Researcher: The binder covers a broad surface of methylenetetrahydrofolate reductase: strands ringed by loops, and a helical flank mixing hydrophobic and basic side chains.

The target sequence is: MSQEVLASLLKSARYEILPTAGVVDRVHEYVVPGRVITVTASTGLTLEATLSTAEQLQALGFTAVPHIAARMVQGRTELEEIVDRLTQAGIDRIFVPAGDATPPAGGYAGALDLIIDLASMAAPIQHLGVGAYPETHPLIPDDVTVQAMWDKRDYATHLVSNLCFDPGTIATWLARVRARGIDLPLILGIAGKVELAKLARVATKIGVGESTRFLRKNTVTFTKMAKPGGYNPRKFLDKLAPVLDNPSMGVAGLHIYTFNQIKDTEIWGRRQLAALGHNDEVPSTS

The starting minibinder, of 87 residues, is: GPTLKDYFERFLNNYDFSDEIRELLEAIFEAFLEVYGVSPDFTEEDDEEYMPDDDDSENSPTEDFLILLYILENLFAGYSRSSRQRR

Co-folded model of the target and the binder:
């Protein structure tokens, strides 16, 4: 991989965080000012947690990107209130997943209806990301996911891919997306420098036969991030060189899933840049 | 504030999982409580008194639980009838 391409991707990489207590202070302590920080929506947390965290990050000089999960929004009135709130905070970047709320809180069962309403209210959103899914889903045909990206193409500014640990799958998928005429720039999802060793002990305590086999078959995330010494994304990036070095693939950046291991991911990134000759400062000794 | 049980029930209520998947998820919750040595009533305020061991990351027990739920969403969401419409 071109050292200039890798350095550029690492410098401009955005970090995804969960909006937990204390996370803003850790981002402020460890992350270079001005980095793009996305704030995920999850069913274990609230939309208020996402918005409040994004507002705090924006006020501290980061570029905040709240995830506005469509199924968590009660309707157009609440969407207008969200837009007003983001405008007041100076936030002009969002990611719009469908979300997982069941039933949906309002009339937005998927991302498309929400982003159509955003366009109809002339919301001042300069960057609007929508989901992309490199891996085949056993219950969702690939043609359905490609059609969904196509339907959003005139509203979205970019795609954000979910985690996939297989470079070949990413390469094959992205070639298909481009062959289907979807030209949206891709912000490619990767795992950060993470270690989930204690959470992995949870998996080892499950001693049921069929359930254990299901976990083993479906736990690539745990396997990759639970190993001794944690996960290191450098080898994965090197294997993606044919994709990342190819302008026709349209990879415009990295979306790094930190799992709130923010210090480790930032220190890792600085060490990669120093090894490439793009940072004269030594890593922090404290 | 919410307890670990509150977070877990909120997660389950957002999905239409089979009884088998639900039973597995409940076993995972109990295993988490055992590994971390915490009760289902554990709250974010209780994180301050928690005594970390050598395996702990920079994350608190509440934060690790929320990360676990986030990972489980990514693993199991496609096995819920309602989640198939989100793509």

Modeller: All structures and binding outcomes here come from computation, not experiment. The binder's helix 4 reaches the target's E16, L18 and F259, its helix 2 lies along the flank, and its tail meets the target loop around I140. Edited residues are always the binder's, and the partners they touch are the target's.

Researcher: The first step is A31E/N59L/R84L/R87A. A31 rests on K205, N59 hydrogen-bonds to R26 and the F259 backbone, R84 touches L139 and I140, and R87 spans Y133, H137, I140 and T145. Is the predicted effect on affinity positive, negative or null?

Modeller: Null, so the start remains the running best. E31 adds V202 and L84 keeps its partners, while L59 loses its hydrogen bonds and A87 retains only I140. The lost contacts may be dispensable.

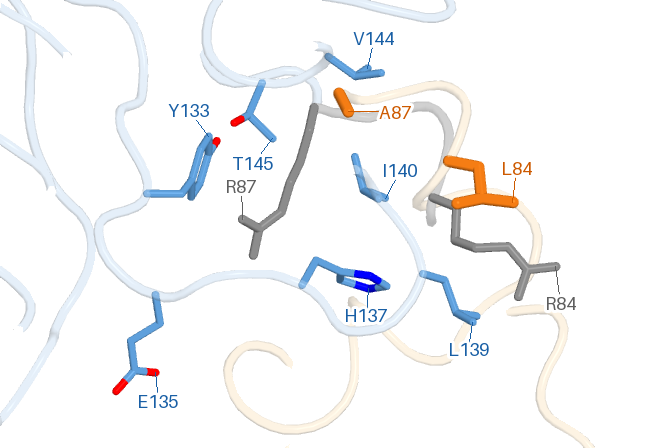
R87A and R84L near target Y133, H137, L139 and I140, with old side chains gray, new ones orange and target residues blue. Here and below, any dashes link polar atoms that lie close in one sampled model; some don't hold up in repeat predictions, and the text doesn't count them.

Researcher: In N14S/A31L/F76I/R87A, N14 starts against T43, A101 and T102, and F76 against F214 and L215, with A31 and R87 as before. Does this damage binding?

Modeller: It doesn't; predicted binding is stable, and the start stays. S14 keeps a backbone bond to T102, L31 adds I206, and I76 loses L215. Shortening R87 again seems tolerated.

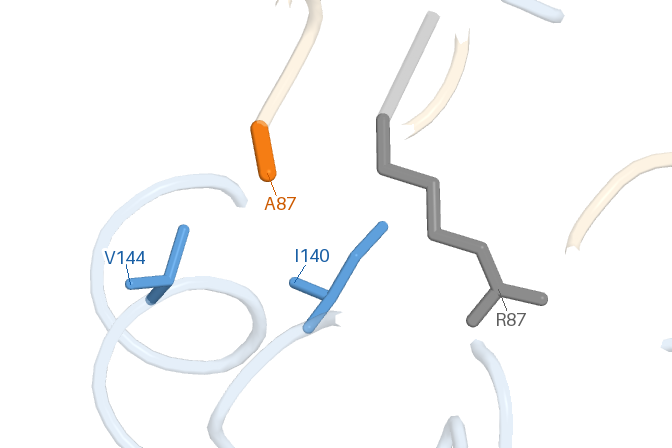
R87A near target I140 and V144, with the old binder laid onto the new pose.

Researcher: Y70H/N74H alters helix 4. Y70 hydrogen-bonds to E16 and touches L18, T40 and F259, while N74 has no steady partner. Upgrade or downgrade?

Modeller: A predicted upgrade, and the new running best. H70 keeps those partners and adds a hydrogen bond to S42. H74 bonds to N162 and lies against L163, Y257 and F259. Compact polar rings plausibly suit this partly polar, partly hydrophobic site, though neither edit is isolated.

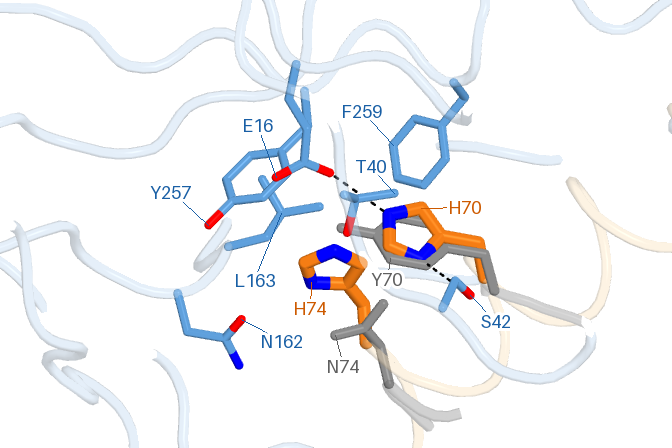
Y70H and N74H among target E16, S42, N162, Y257 and F259.

Researcher: With F32I/E63K, the old F32 touches L199 and V202, and E63 hydrogen-bonds to T20 and N260 and pairs with R26. Favourable or unfavourable?

Modeller: Unfavourable in the prediction, so both are dropped. I32 loses L199, and K63 trades that polar network for contact with A21. Reversing the charge near the target's positive R26 is a likely cost, but I32 may contribute.

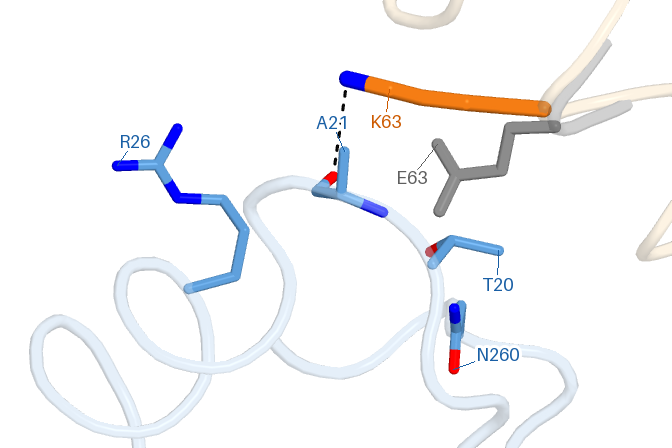
E63K beside target T20, A21, R26 and N260.

Researcher: I67Y/H70Q replaces I67, which sits on L196 and F259, and H70, with its bonds to E16 and S42. Verdict?

Modeller: Strongly detrimental to predicted binding, and discarded. Y67 touches L18 and F259 but leaves L196. Q70 loses the hydrogen bonds and only grazes L18, T40 and S42. Together they probably spoil the central fit of helix 4.

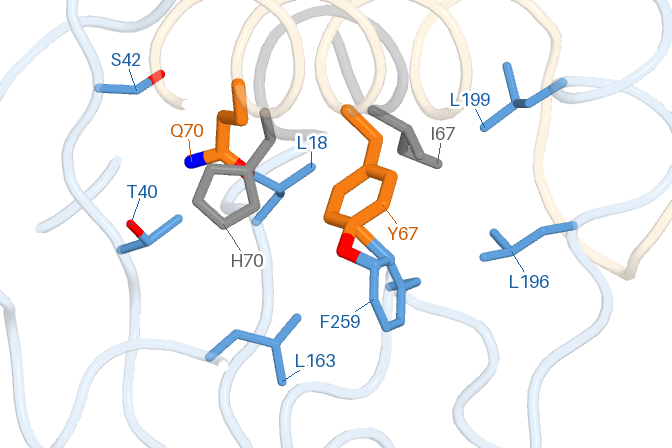
I67Y and H70Q among target L18, T40, S42, L196 and F259.

Researcher: For A31Y/F32L/E44Q/L75F, A31 starts on K205, F32 on L199 and V202, and L75 on T219, while E44 skims A21. Is the effect positive, negative or null?

Modeller: Negative for modelled affinity, so none is kept. Y31 shifts to R201 and V202, L32 loses L199, Q44 stays marginal, and F75 meets N218, T221 and F222. Shrinking F32 again accompanies a decline, hinting that its ring matters.

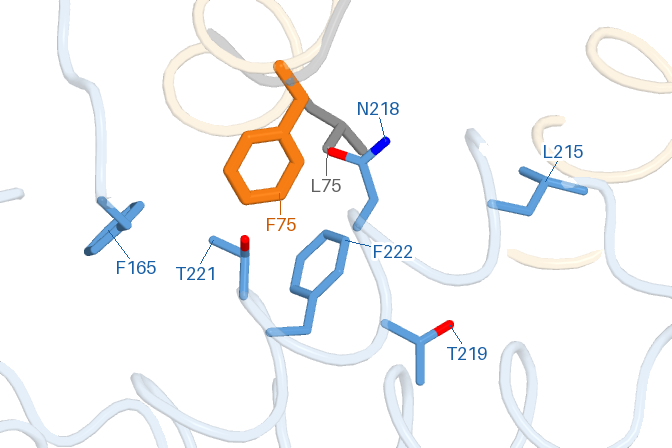
L75F near target N218, T219, T221 and F222.

Researcher: In L66F/R87Y, L66 lies on G44 and L45, and R87 only brushes V144 and A148 in the running best. Does the pair damage binding?

Modeller: It doesn't; computed binding holds level, and the running best stands. F66 keeps the same partners. Y87 settles against Y133, I140 and T145, with a backbone hydrogen bond to K152, yet these additions bring no evident gain.

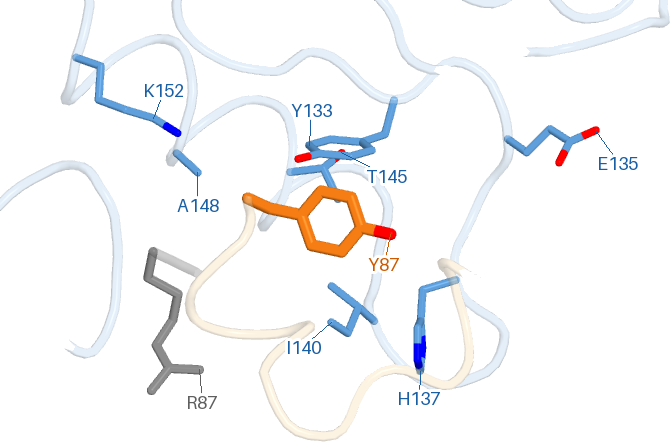
R87Y near target Y133, I140, T145 and K152, with the old binder overlaid on the new pose.

Researcher: F11H/E73N changes F11, which grazes T43, and E73, which hydrogen-bonds to S42 and T43. Upgrade or downgrade?

Modeller: Neither; a predicted sideways move, not carried forward. H11 rests on T43, while N73 has no lasting contact. Either E73's bonds add little, or gains elsewhere offset their loss.

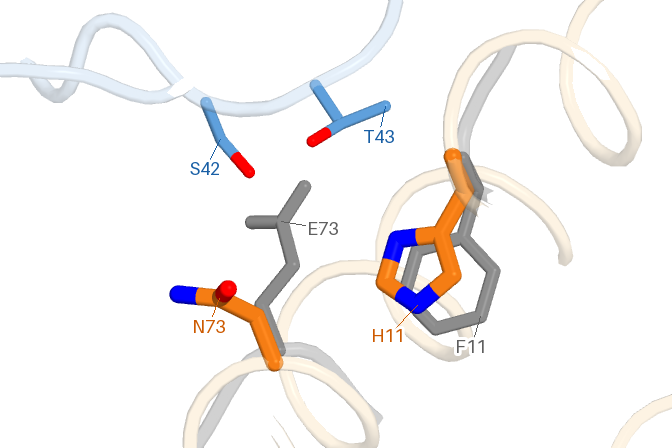
E73N and F11H beside target S42 and T43.

Researcher: Take A31F/H74F/G78Y/R87Y. A31 touches K205, H74 bonds to N162 amid L163, Y257 and F259, G78's backbone bonds to H137, and R87 skims V144 and A148. Favourable or unfavourable?

Modeller: Unfavourable as modelled, and set aside. F31 adds I206, Y78 leans on H137 and P138, and Y87 finds Y133, I140 and T145. F74 keeps its neighbours, but its ring cannot hydrogen-bond to N162, and the binder's H70 loses its S42 bond. The site may prefer a polar ring at 74, though the other edits cloud that inference.

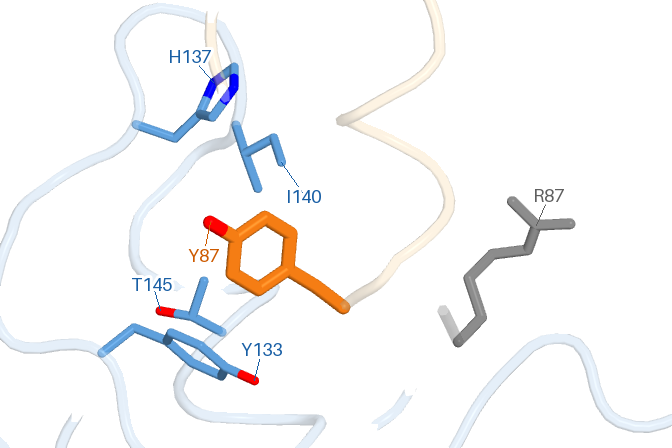
R87Y near target Y133, H137, I140 and T145, with the old binder overlaid on the new pose.

Researcher: Before R10H/E34Y/D56Y/G78L, R10 grazes T43 and G44, E34 forms a salt bridge with K205, D56 forms one with R201, and G78 bonds to H137. Verdict?

Modeller: Neutral in the prediction, so nothing is adopted. H10 stays peripheral, Y34 still touches K205, and Y56 disengages. L78 keeps the backbone bond and nestles against E135, H137 and P138. Those salt bridges may be worth little, or the new packing may compensate.

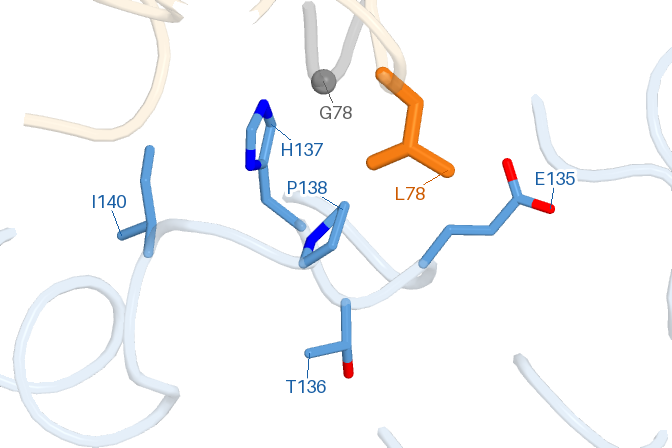
G78L beside target E135, H137 and P138.

Researcher: In Y36I/R87Y, Y36 starts against K198 and L199, and R87 is barely in reach of V144 and A148. Positive, negative or null?

Modeller: Null for expected affinity, leaving the running best unchanged. I36 keeps only K198, and Y87 covers Y133, I140 and T145 again. The binder's F32 also loses L199, so that contact alone is unlikely to explain the declines when F32 is replaced.

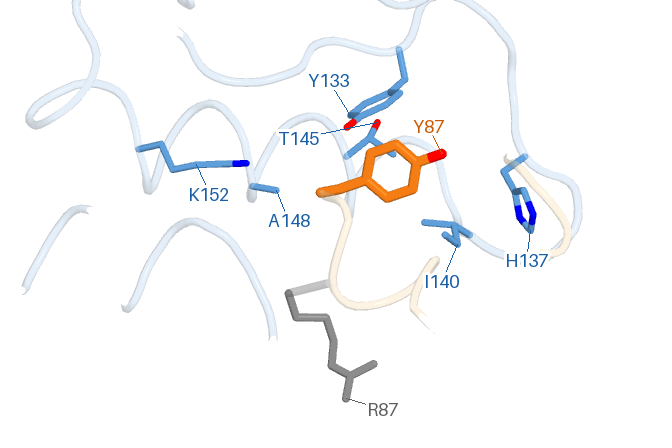
R87Y near target Y133, I140 and T145, with the old binder overlaid on the new pose.

Researcher: With F11M/A27G/P52G/S80T, the old F11 skims T43, A27 skims I206, P52 has no steady partner, and S80 hydrogen-bonds to D100. Does this damage binding?

Modeller: It does; predicted binding suffers, and the edits are dropped. M11 stays marginal, G52 brushes K198, and G27 and T80 hold no stable contact. Losing the D100 bond may matter, and glycines could loosen helix 2 and the loop, but the contacts don't settle the cause.

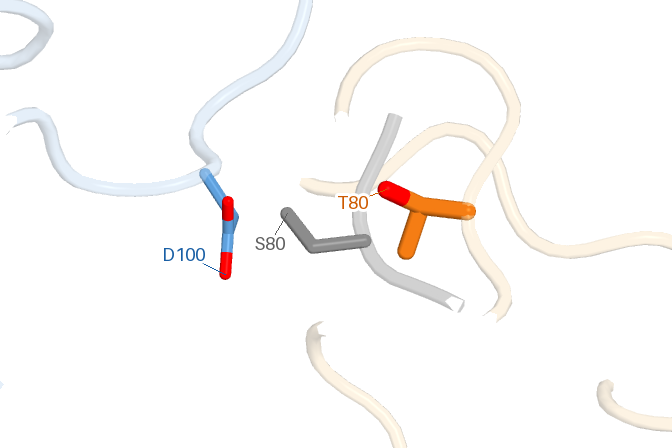
S80T beside target D100.

Researcher: For L75M/S82N/Q85E/R87Y, L75 begins on T219, and S82 touches R71 and bonds to G99 and D100. Q85 grazes R71 and A109, and R87 grazes V144 and A148. Upgrade or downgrade?

Modeller: A predicted upgrade, which becomes the running best. M75 spans T219, T221 and F222, E85 forms a salt bridge with R71, and Y87 takes its usual patch with a backbone bond to K152. N82 merely brushes T102. Flexible packing and charge pairing may help, and R87Y's earlier showings argue against crediting it alone. The binder's H70 and H74 lose their bonds to S42 and N162, so those look inessential.

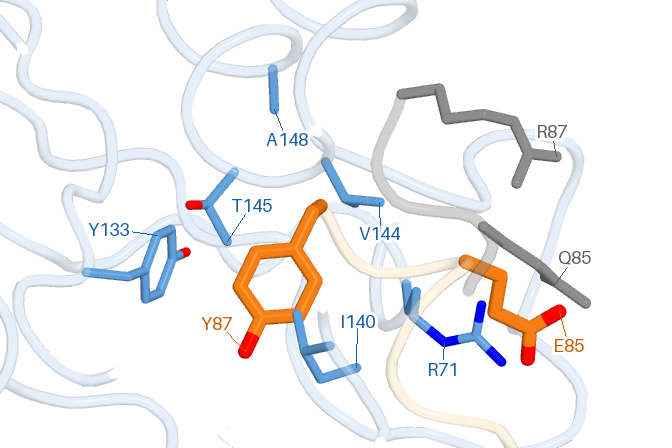
R87Y and Q85E near target R71, Y133, I140 and T145, with the old binder overlaid on the new pose.

Researcher: L66F/G78F replaces L66, on G44 and L45, and G78, now only grazing H137, L139 and I140. Favourable or unfavourable?

Modeller: Neither; the prediction looks neutral, and the running best holds. F66 adds T20, and F78 lies against Y133, H137 and I140. Extra bulk at these sites appears tolerated but unrewarded.

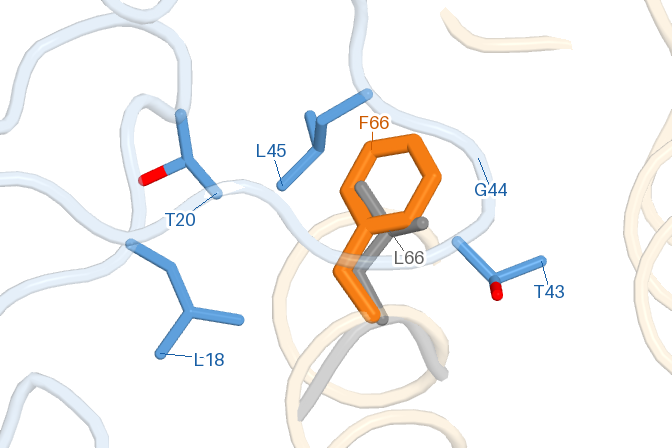
L66F near target T20, G44 and L45.

Researcher: In V35I/Y36H/I67R/L69V, V35 starts among K198, R201, V202 and K205, Y36 on K198 and L199, and I67 on L196 and F259, while L69 skims T43. Verdict?

Modeller: Severely detrimental to modelled binding, and rejected. I35 loses K198, H36 bonds to K198 but leaves L199, and V69 stays marginal. R67 bonds to the F259 backbone and leaves L196, and the binder's E85 loses its salt bridge. A long, charged side chain in the hydrophobic seat of I67 is a plausible cause, though not an isolated one.

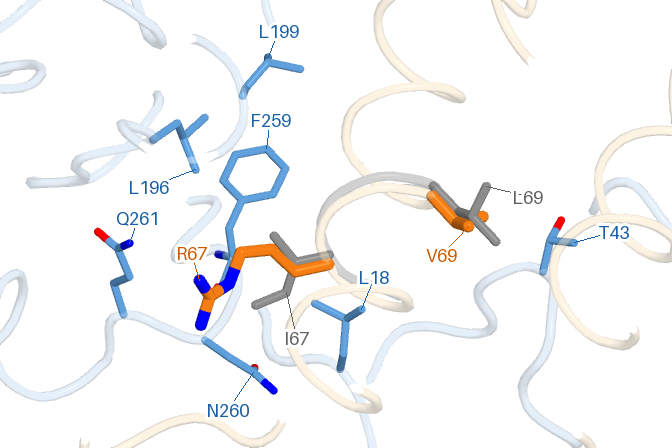
I67R and L69V among target T43, L196, L199 and F259.

Researcher: Which design is best overall?

Modeller: The one carrying Y70H/N74H and L75M/S82N/Q85E/R87Y. It is predicted to bind far better than the start, with a confidently modelled interface.

Its sequence is: GPTLKDYFERFLNNYDFSDEIRELLEAIFEAFLEVYGVSPDFTEEDDEEYMPDDDDSENSPTEDFLILLHILEHMFAGYSRNSRERY

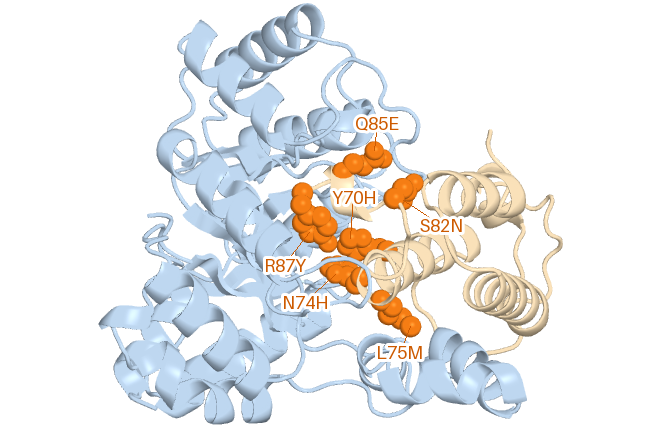
The final complex, with the target pale blue, the binder pale orange and side chains that differ from the start as orange spheres.

Researcher: What does this target want from a binder?

Modeller: The edits come in groups, so single positions are inferences. The predictions favour a closely fitted helix 4, with histidines at 70 and 74 facing the target's E16, Y257 and F259. They also favour a compact hydrophobic residue at 67, an acid at 63 for the target's R26, and flexible methionine at 75. On helix 2 they favour keeping phenylalanine at 32. In the tail they favour an acid at 85 facing the target's R71, with tyrosine at 87 as a compatible companion.

They disfavour tyrosine or arginine at 67, which accompany the steepest declines, and caution against glutamine at 70, phenylalanine at 74, lysine at 63 and glycines at 27 and 52. Larger side chains at 31, 66 or 78 can add contacts, but bring no predicted gain in these combinations.